# Editing a minibinder against a DinB-like domain-containing protein

A phenylalanine on a loop of the target, a DinB-like domain-containing protein, was the landmark of this site, with several residues of the 63-residue starting minibinder gathered around it. Nothing was measured in a lab: structures and outcomes alike were computed.

Target sequence: MSSEDQSLRDHVLYLLEGGGAHLDFEQAIADIPESMRGAKVAGCPHTAWKLLEHLRVCQWDILEFSRDPDHVSPAFPDGLWPEEDGPADAEAWENSINEFRSDREQMIELVANPETDLFAPIPHGTGQTILREALLVADHNAYHLGQLVFLRRCLGIWEE

Starting binder: MKLTDAQYRRLMDFVREYGGDDEEAKAAIRYYHENPDDPDSPRGKYAEAIVNNYARDALYAEI

Backbone model:
Amino acid sequence: MSSEDQSLRDHVLYLLEGGGAHLDFEQAIADIPESMRGAKVAGCPHTAWKLLEHLRVCQWDILEFSRDPDHVSPAFPDGLWPEEDGPADAEAWENSINEFRSDREQMIELVANPETDLFAPIPHGTGQTILREALLVADHNAYHLGQLVFLRRCLGIWEE
Amino acid sequence: MKLTDAQYRRLMDFVREYGGDDEEAKAAIRYYHENPDDPDSPRGKYAEAIVNNYARDALYAEI
Repeated sequence: MSSEDQSLRDHVLYLLEGGGAHLDFEQAIADIPESMRGAKVAGCPHTAWKLLEHLRVCQWDILEFSRDPDHVSPAFPDGLWPEEDGPADAEAWENSINEFRSDREQMIELVANPETDLFAPIPHGTGQTILREALLVADHNAYHLGQLVFLRRCLGIWEE
Repeated sequence: MKLTDAQYRRLMDFVREYGGDDEEAKAAIRYYHENPDDPDSPRGKYAEAIVNNYARDALYAEI
């Protein structure tokens, strides 16, 4: 692996691990009261639960697309969002968080593996590379984490 | 199972800019947009798969 390839991987890994000009997943999701996980803000279609599940499902979908030729994506757009405003219970909330963490680690491992060719088109895709998909995970995560932090500020449940 | 007109235009623009302006992909996306009631036919399933594949890259952040 060239020094340029390693440098690129290090930059992508930095973003996937929560780096960048934004707060990371752990900071954004921490200490949301159970009673507020389904709370709505006027004019906002999302709740903390909807954003958490959307982050999880989309990251999972991108990861599985990247590595499994038999993967079938959820139906766009409704399959990417939960129907309910809040989690069924505290266990559903914690499971969603743990699954997000697990899939993030697997994406990190995919990029960190020196056998992964970041530049080769994914055979079952339409031109996507592992590099593109990893950047997409980081891009999408940053976008919705920003929305989550903003939502928490509107609800009065964000502490500096 | 339907695209708004804005989502449709964004997918078509995405194919043009990043998908090699692939005519078969554009035809599939058009079919999907114009035939929301035909999801289970072979053509509908093919169109849905194409849409889902491009939507991953172009639309997942849509509110």

That phenylalanine, target F76, lay against binder L3, Q7, A55, L59 and Y60, while binder Y32 and N52 hydrogen-bonded to its backbone. The binder's third helix also reached target D61 and the stretch from T126 to R132. Each trial edited the best design so far, called the reference.

## Trial 1: K2D and R56Y

Together, K2D and R56Y were predicted to impair binding, so the starting design remained the reference. Binder K2, near the N-terminus, had only grazed target P77. Binder R56, on helix 3, had formed a salt bridge with target D61, hydrogen-bonded to S73 and rested against I62 and F65. The edited binder could not be placed reliably. Tyrosine cannot replace the arginine's charge, a plausible cause, though the edits were not separated.

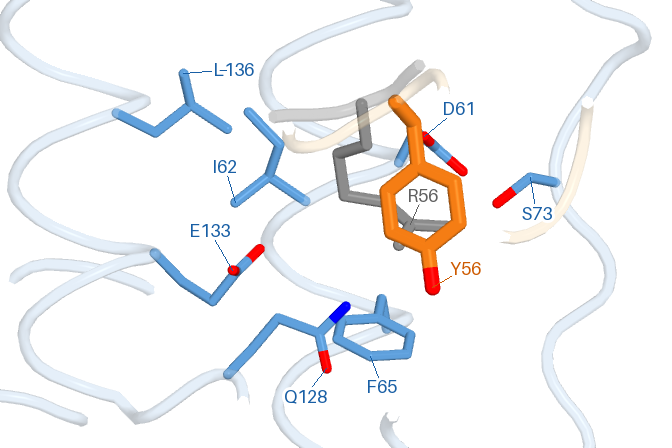
R56Y, with the old side chain gray, the new one orange and target residues, including D61, I62, F65 and S73, blue. In every panel, a dashed line is a polar contact in that particular model; the text counts only contacts that most of the models share.

## Trial 2: E48Q and D57W

Predicted affinity increased with E48Q and D57W, and both helix 3 edits entered the reference. Binder D57 had hydrogen-bonded to target Q128 but sat near the like charge of E133. The tryptophan lay against target G127, Q128 and R132, hydrogen-bonded to T126 and kept the backbone bond to R132. Binder Q48 settled onto target A75, which the glutamate had only brushed.

Elsewhere, binder V51 met target F76, binder N52 bonded to the backbone of target P74, and target I62 traded binder R56 for Y60. Relieving repulsion while burying more surface could explain the gain, but neither edit can take sole credit.

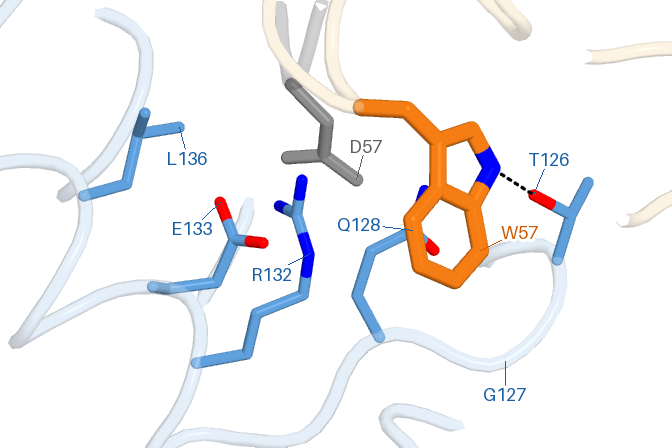
D57W beside target T126, G127, Q128, R132 and E133.

## Trial 3: L59G

L59G was predicted to stabilize the complex greatly and was carried forward. In the loop after helix 3, binder L59 had leaned on target F76, whereas the glycine only skimmed target L136 and H140. Binder N52 gained contact with target A75, and binder N53 formed hydrogen bonds to target T126 and Q128. Binder Y60 lost its backbone bond to target H54, and binder A61 left target Y143.

Giving up a hydrophobic contact can pay when the neighbours benefit. Glycine takes little room and allows unusual backbone angles, which may have let helix 3 and the tail settle better.

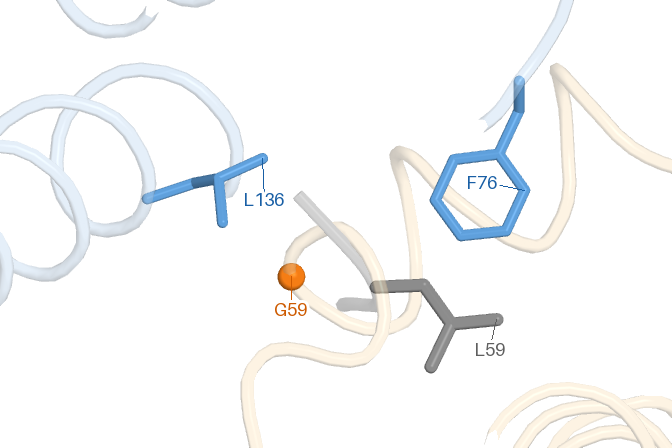
L59G with target F76 and L136.

## Trial 4: Y60F and A61D

With Y60F and A61D in the binder's tail, predicted affinity decreased sharply, and the reference stood. Binder Y60 had nestled among target C58, I62, F76, L80 and H140, hydrogen-bonding to target D61 and the C58 backbone. Phenylalanine kept only the F76 and L80 contacts. Binder position 61 stayed at the fringe of target F76 as either residue.

Binder E62 also lost its hold on target H54 and H140, while binder I63 came against target F76. The tyrosine hydroxyl may have anchored the tail, although the added negative charge could also have displaced it.

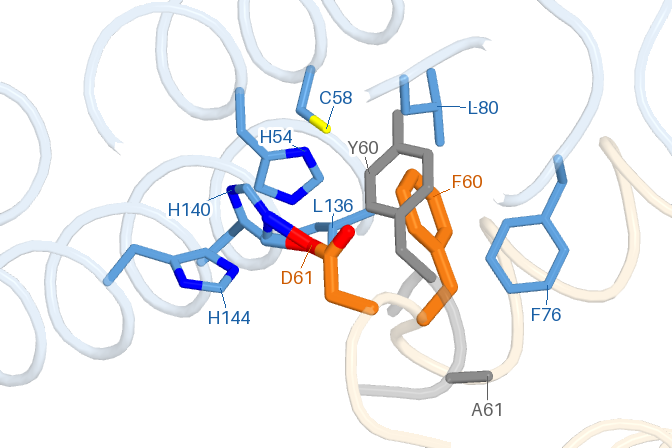
Y60F and A61D with target H54, C58, F76, L80 and H140.

## Trial 5: N52Q and R56I

The pair N52Q and R56I was predicted to destabilize the complex severely and was dropped. On helix 3, binder N52 had fitted against target S73, A75 and F76 and hydrogen-bonded to the backbone of P74 and F76. No dependable arrangement emerged for the variant. Glutamine moves the amide farther out, and isoleucine cannot form a salt bridge with target D61, so either edit could have been costly.

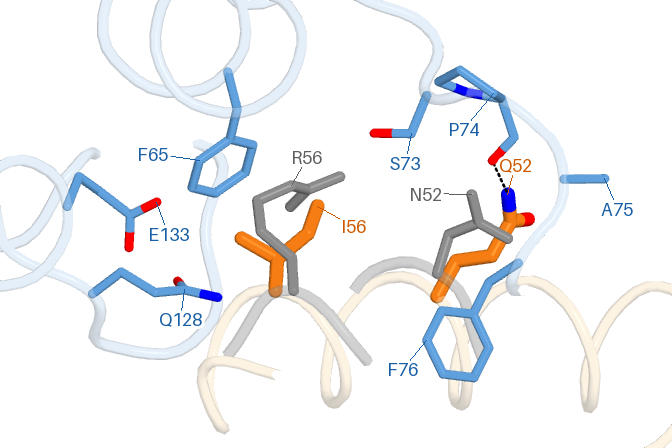
R56I and N52Q near target F65, S73, P74, A75 and F76.

## Trial 6: Y32Q and A55Y

Y32Q with A55Y was predicted to impair binding substantially, leaving the reference unchanged. On helix 2, binder Q32 preserved the tyrosine's hydrogen bond to the target F76 backbone. On helix 3, binder Y55 kept the alanine's contact with target F76, reached L80 and hydrogen-bonded to D61. Binder R56 and Y60 gained contacts with target R132 and L136, respectively.

However, binder N52 lost its close fit against target S73, A75 and F76. The larger ring at position 55 may have pushed the helix off that loop, though its effect was not isolated.

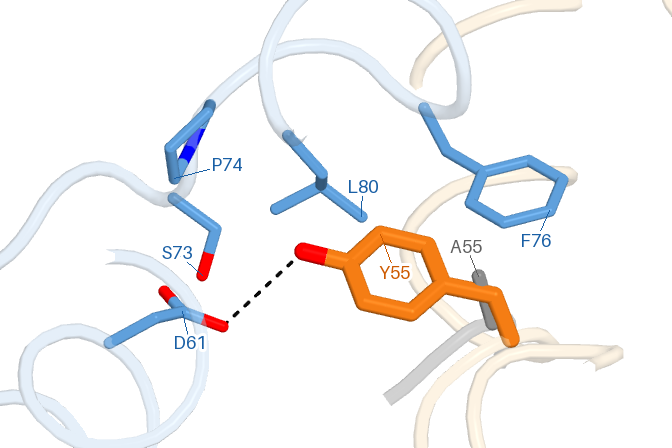
A55Y among target D61, S73, P74, F76 and L80.

## Trial 7: V51M and E62T

V51M and E62T brought a large decrease in predicted affinity, and neither was kept. Binder E62 had hydrogen-bonded to target H54, H140 and H144 and lain against Y143, while the shorter, neutral threonine found no lasting partner. On helix 3, methionine made only glancing contact with target F76, where valine had sat snugly.

Binder L3 and Q7 also came away from target F76, although binder Q48 gained a bond to its backbone. Both the histidine patch and the phenylalanine's surroundings were disturbed, and either could account for the result.

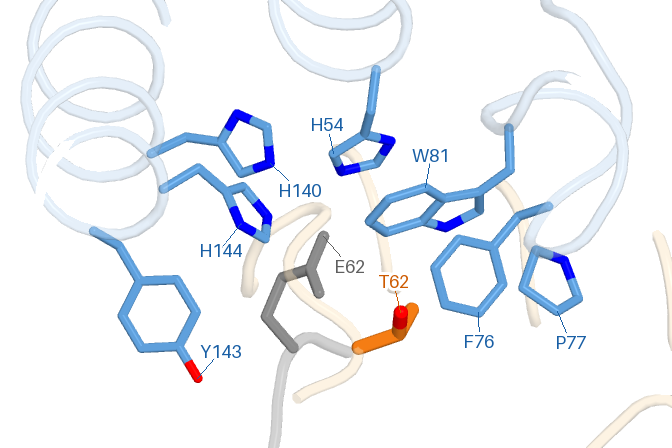
E62T with target H54, H140, Y143 and H144.

## Trial 8: L11I and N52R

Combining L11I and N52R was predicted to destabilize the complex greatly, so the reference was retained. Binder L11, on helix 1, had by now been resting against target F76. The variant's position on the target was too uncertain to assign contacts. A long, charged arginine probably fitted poorly where asparagine had bonded to the target backbone, and isoleucine's different branching may have added to the cost.

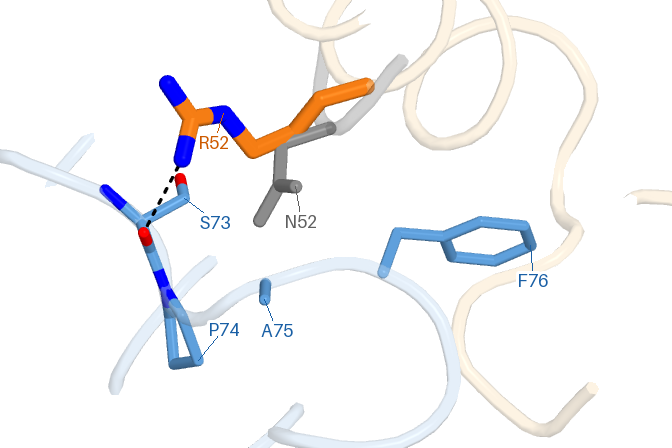
N52R beside target S73, P74, A75 and F76.

## Trial 9: N53Y and W57Y

After N53Y and W57Y, predicted affinity decreased steeply, and the pair was discarded. Binder N53 had hydrogen-bonded to target T126 and Q128, and binder W57, a helical turn away, had covered target G127, Q128 and R132. The prediction gave no trustworthy placement for the tyrosines. One may have been too bulky for the asparagine's spot, or the other too small to replace the indole.

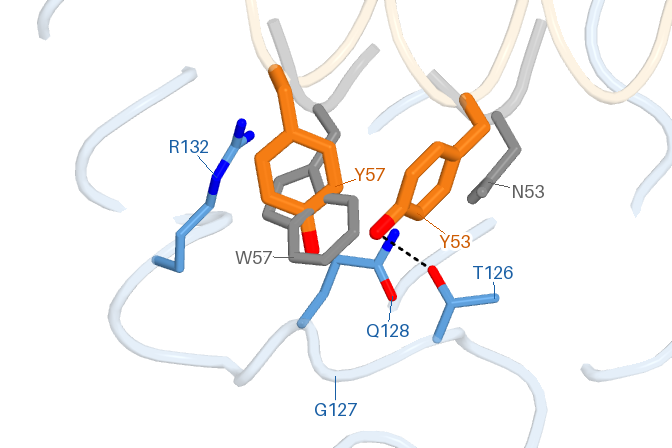
W57Y and N53Y with target T126, G127, Q128 and R132.

## Trial 10: L11V and Q48N

L11V and Q48N were predicted to impair binding severely and were not adopted. Binder L11 had touched target F76, and binder Q48 had touched target A75. Each edit shortened a side chain while keeping its chemical character, so lost reach is a reasonable guess. With no reliable structure for the variant, the contacts could not confirm it.

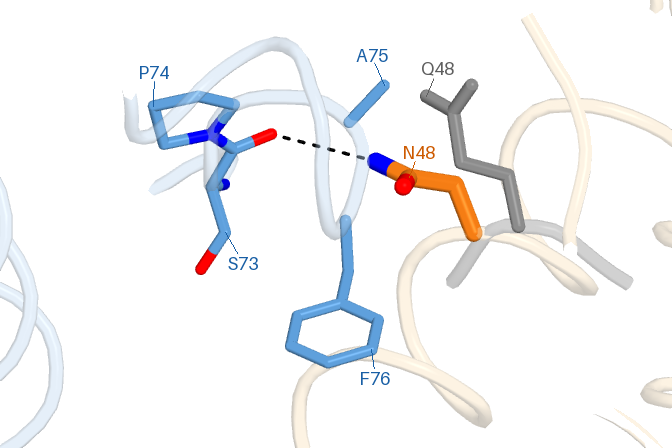
Q48N near target S73, P74, A75 and F76.

## Trial 11: Q48V

On its own, Q48V was predicted to destabilize the complex, and glutamine stayed in the reference. Valine lay against target A75 just as glutamine had, so the contacts did not explain the result. Valine's weaker preference for helices is one possible cause.

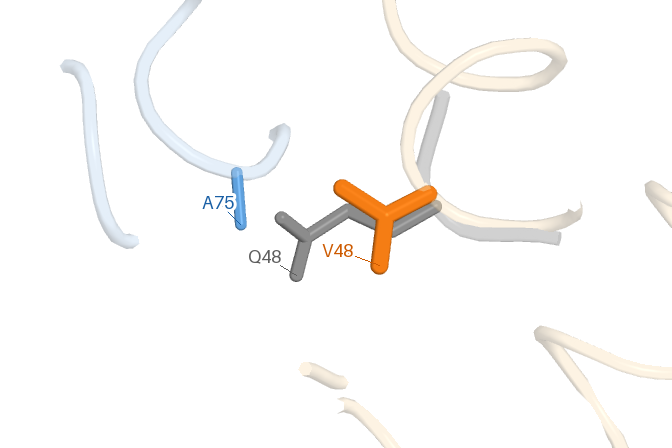
Q48V next to target A75.

## Trial 12: K2A and E62D

Predicted affinity decreased with K2A and E62D, and the reference held. Binder K2 had been marginally in contact with target P77 and D78, and alanine brushed only P77. Binder D62 stayed against target Y143 and H144 but exchanged the glutamate's histidine hydrogen bonds for a bond to target Q147.

Binder N52 gained a bond to the target S73 backbone while loosening against A75 and F76. Either rearrangement might have mattered, and the loss could not be assigned to one edit.

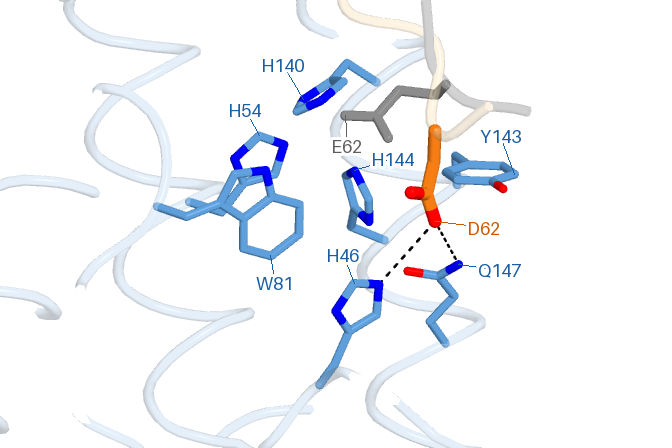
E62D with target H54, H140, Y143, H144 and Q147.

## Trial 13: W57N and E62F

W57N together with E62F was predicted to impair binding heavily, and both were set aside. Binder N57 touched and hydrogen-bonded to target Q128 and kept the backbone bond to R132, but no longer covered G127 and R132. Binder F62 made no persistent contact, and binder N52 again loosened against target A75 and F76. The loss probably reflected less buried surface at position 57, the missing carboxylate near the target histidines, or both.

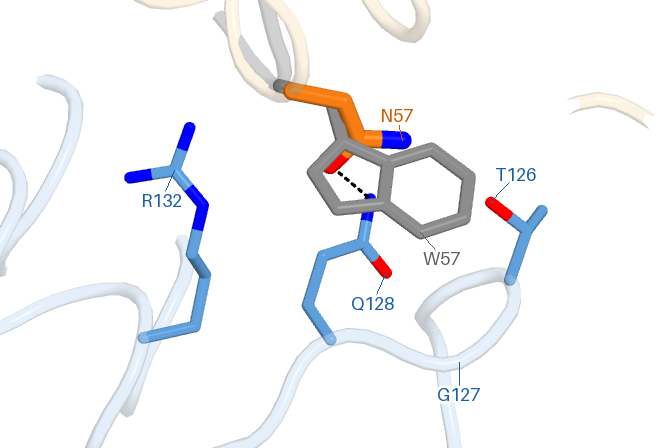
W57N beside target T126, G127, Q128 and R132.

## Trial 14: G59K

The single edit G59K was predicted to destabilize the complex markedly, so glycine remained. Binder G59 had lightly touched target L136 and H140, and the lysine variant could not be positioned with confidence. Since leucine had also fared far worse than glycine, the likely requirement was small size or backbone freedom. Lysine's charge may have been a further burden.

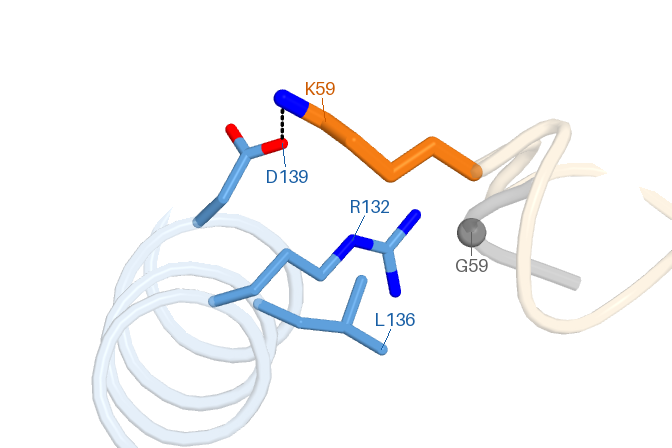
G59K with target R132, L136 and D139.

## Trial 15: A58V and E62D

A58V and E62D were predicted to improve binding, and this design became the reference. On helix 3, binder A58 had lacked a regular partner, while valine just reached target R132. Binder D62 gave up the glutamate's contacts with target H54, H140, Y143 and H144 and hydrogen-bonded to H46 instead.

Binder N53 drew against target T126. Binder R56 gained contact with target L136 and a backbone bond to R132 while leaving I62, and binder Y60 lost its bond to the target C58 backbone. E62D had fared worse alongside K2A, which suggests that its partner edit mattered, but none of these edits was tried alone.

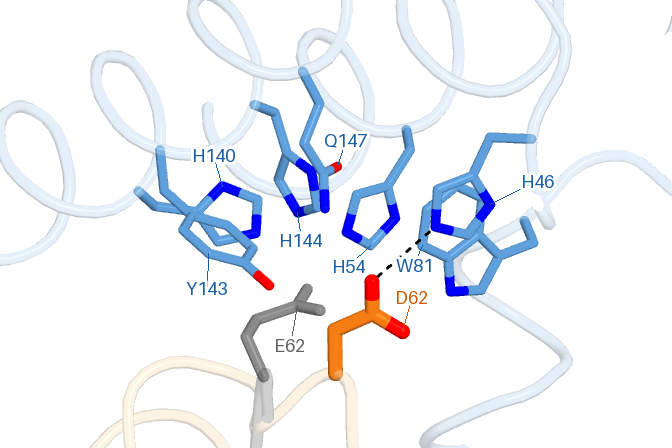
E62D with target H46, H54, H140, Y143 and H144.

## Trial 16: N52Q

N52Q alone caused a large decrease in predicted affinity and was not kept. The glutamine still touched target S73 and bonded to the P74 backbone, but lost the asparagine's bond to the F76 backbone and its fit against A75 and F76. An extra methylene apparently put the amide out of register with this loop. The same edit may therefore have contributed in trial 5.

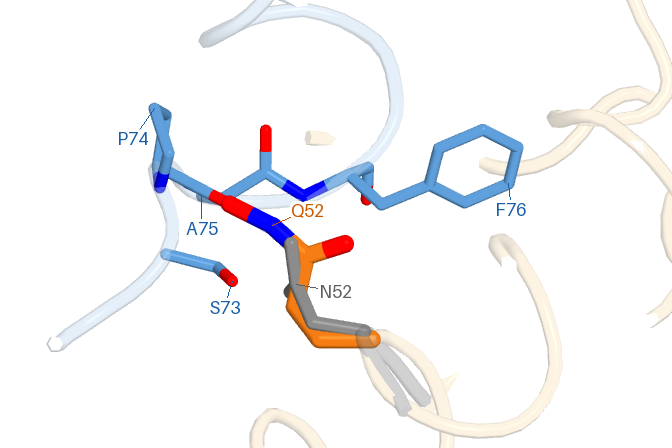
N52Q beside target S73, P74, A75 and F76.

## The design with E48Q, D57W, A58V, L59G and E62D

The best design came from trial 15. Its five edits were together predicted to improve binding greatly over the start, with moderate confidence in the modelled interface.

Final binder: MKLTDAQYRRLMDFVREYGGDDEEAKAAIRYYHENPDDPDSPRGKYAQAIVNNYARWVGYADI

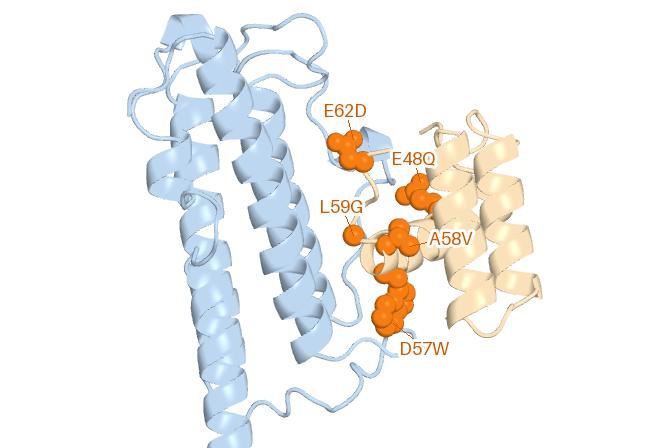
The whole final complex, with the target pale blue, the binder pale orange and side chains that differ from the start as orange spheres.

The predictions favored a binder that surrounded target F76, using binder L3, Q7, V51, A55 and Y60, and hydrogen-bonded to its backbone through binder Y32 and N52. Single edits gave the clearest preferences in the binder: asparagine over glutamine at 52, glycine over leucine or lysine at 59, and glutamine over valine at 48.

Paired edits gave more tentative guidance. They favored arginine at binder position 56 and tyrosine at 60 to engage target D61, and a small polar residue at 53 with tryptophan at 57 to meet target T126 through R132. At binder position 62 they favored an acid within reach of the target histidines, with aspartate doing best alongside valine at 58. The predictions argued against bulky rings at binder positions 53 and 55, smaller residues at 57, neutral residues at 62 and, most directly, extra side-chain length at 52 or 59.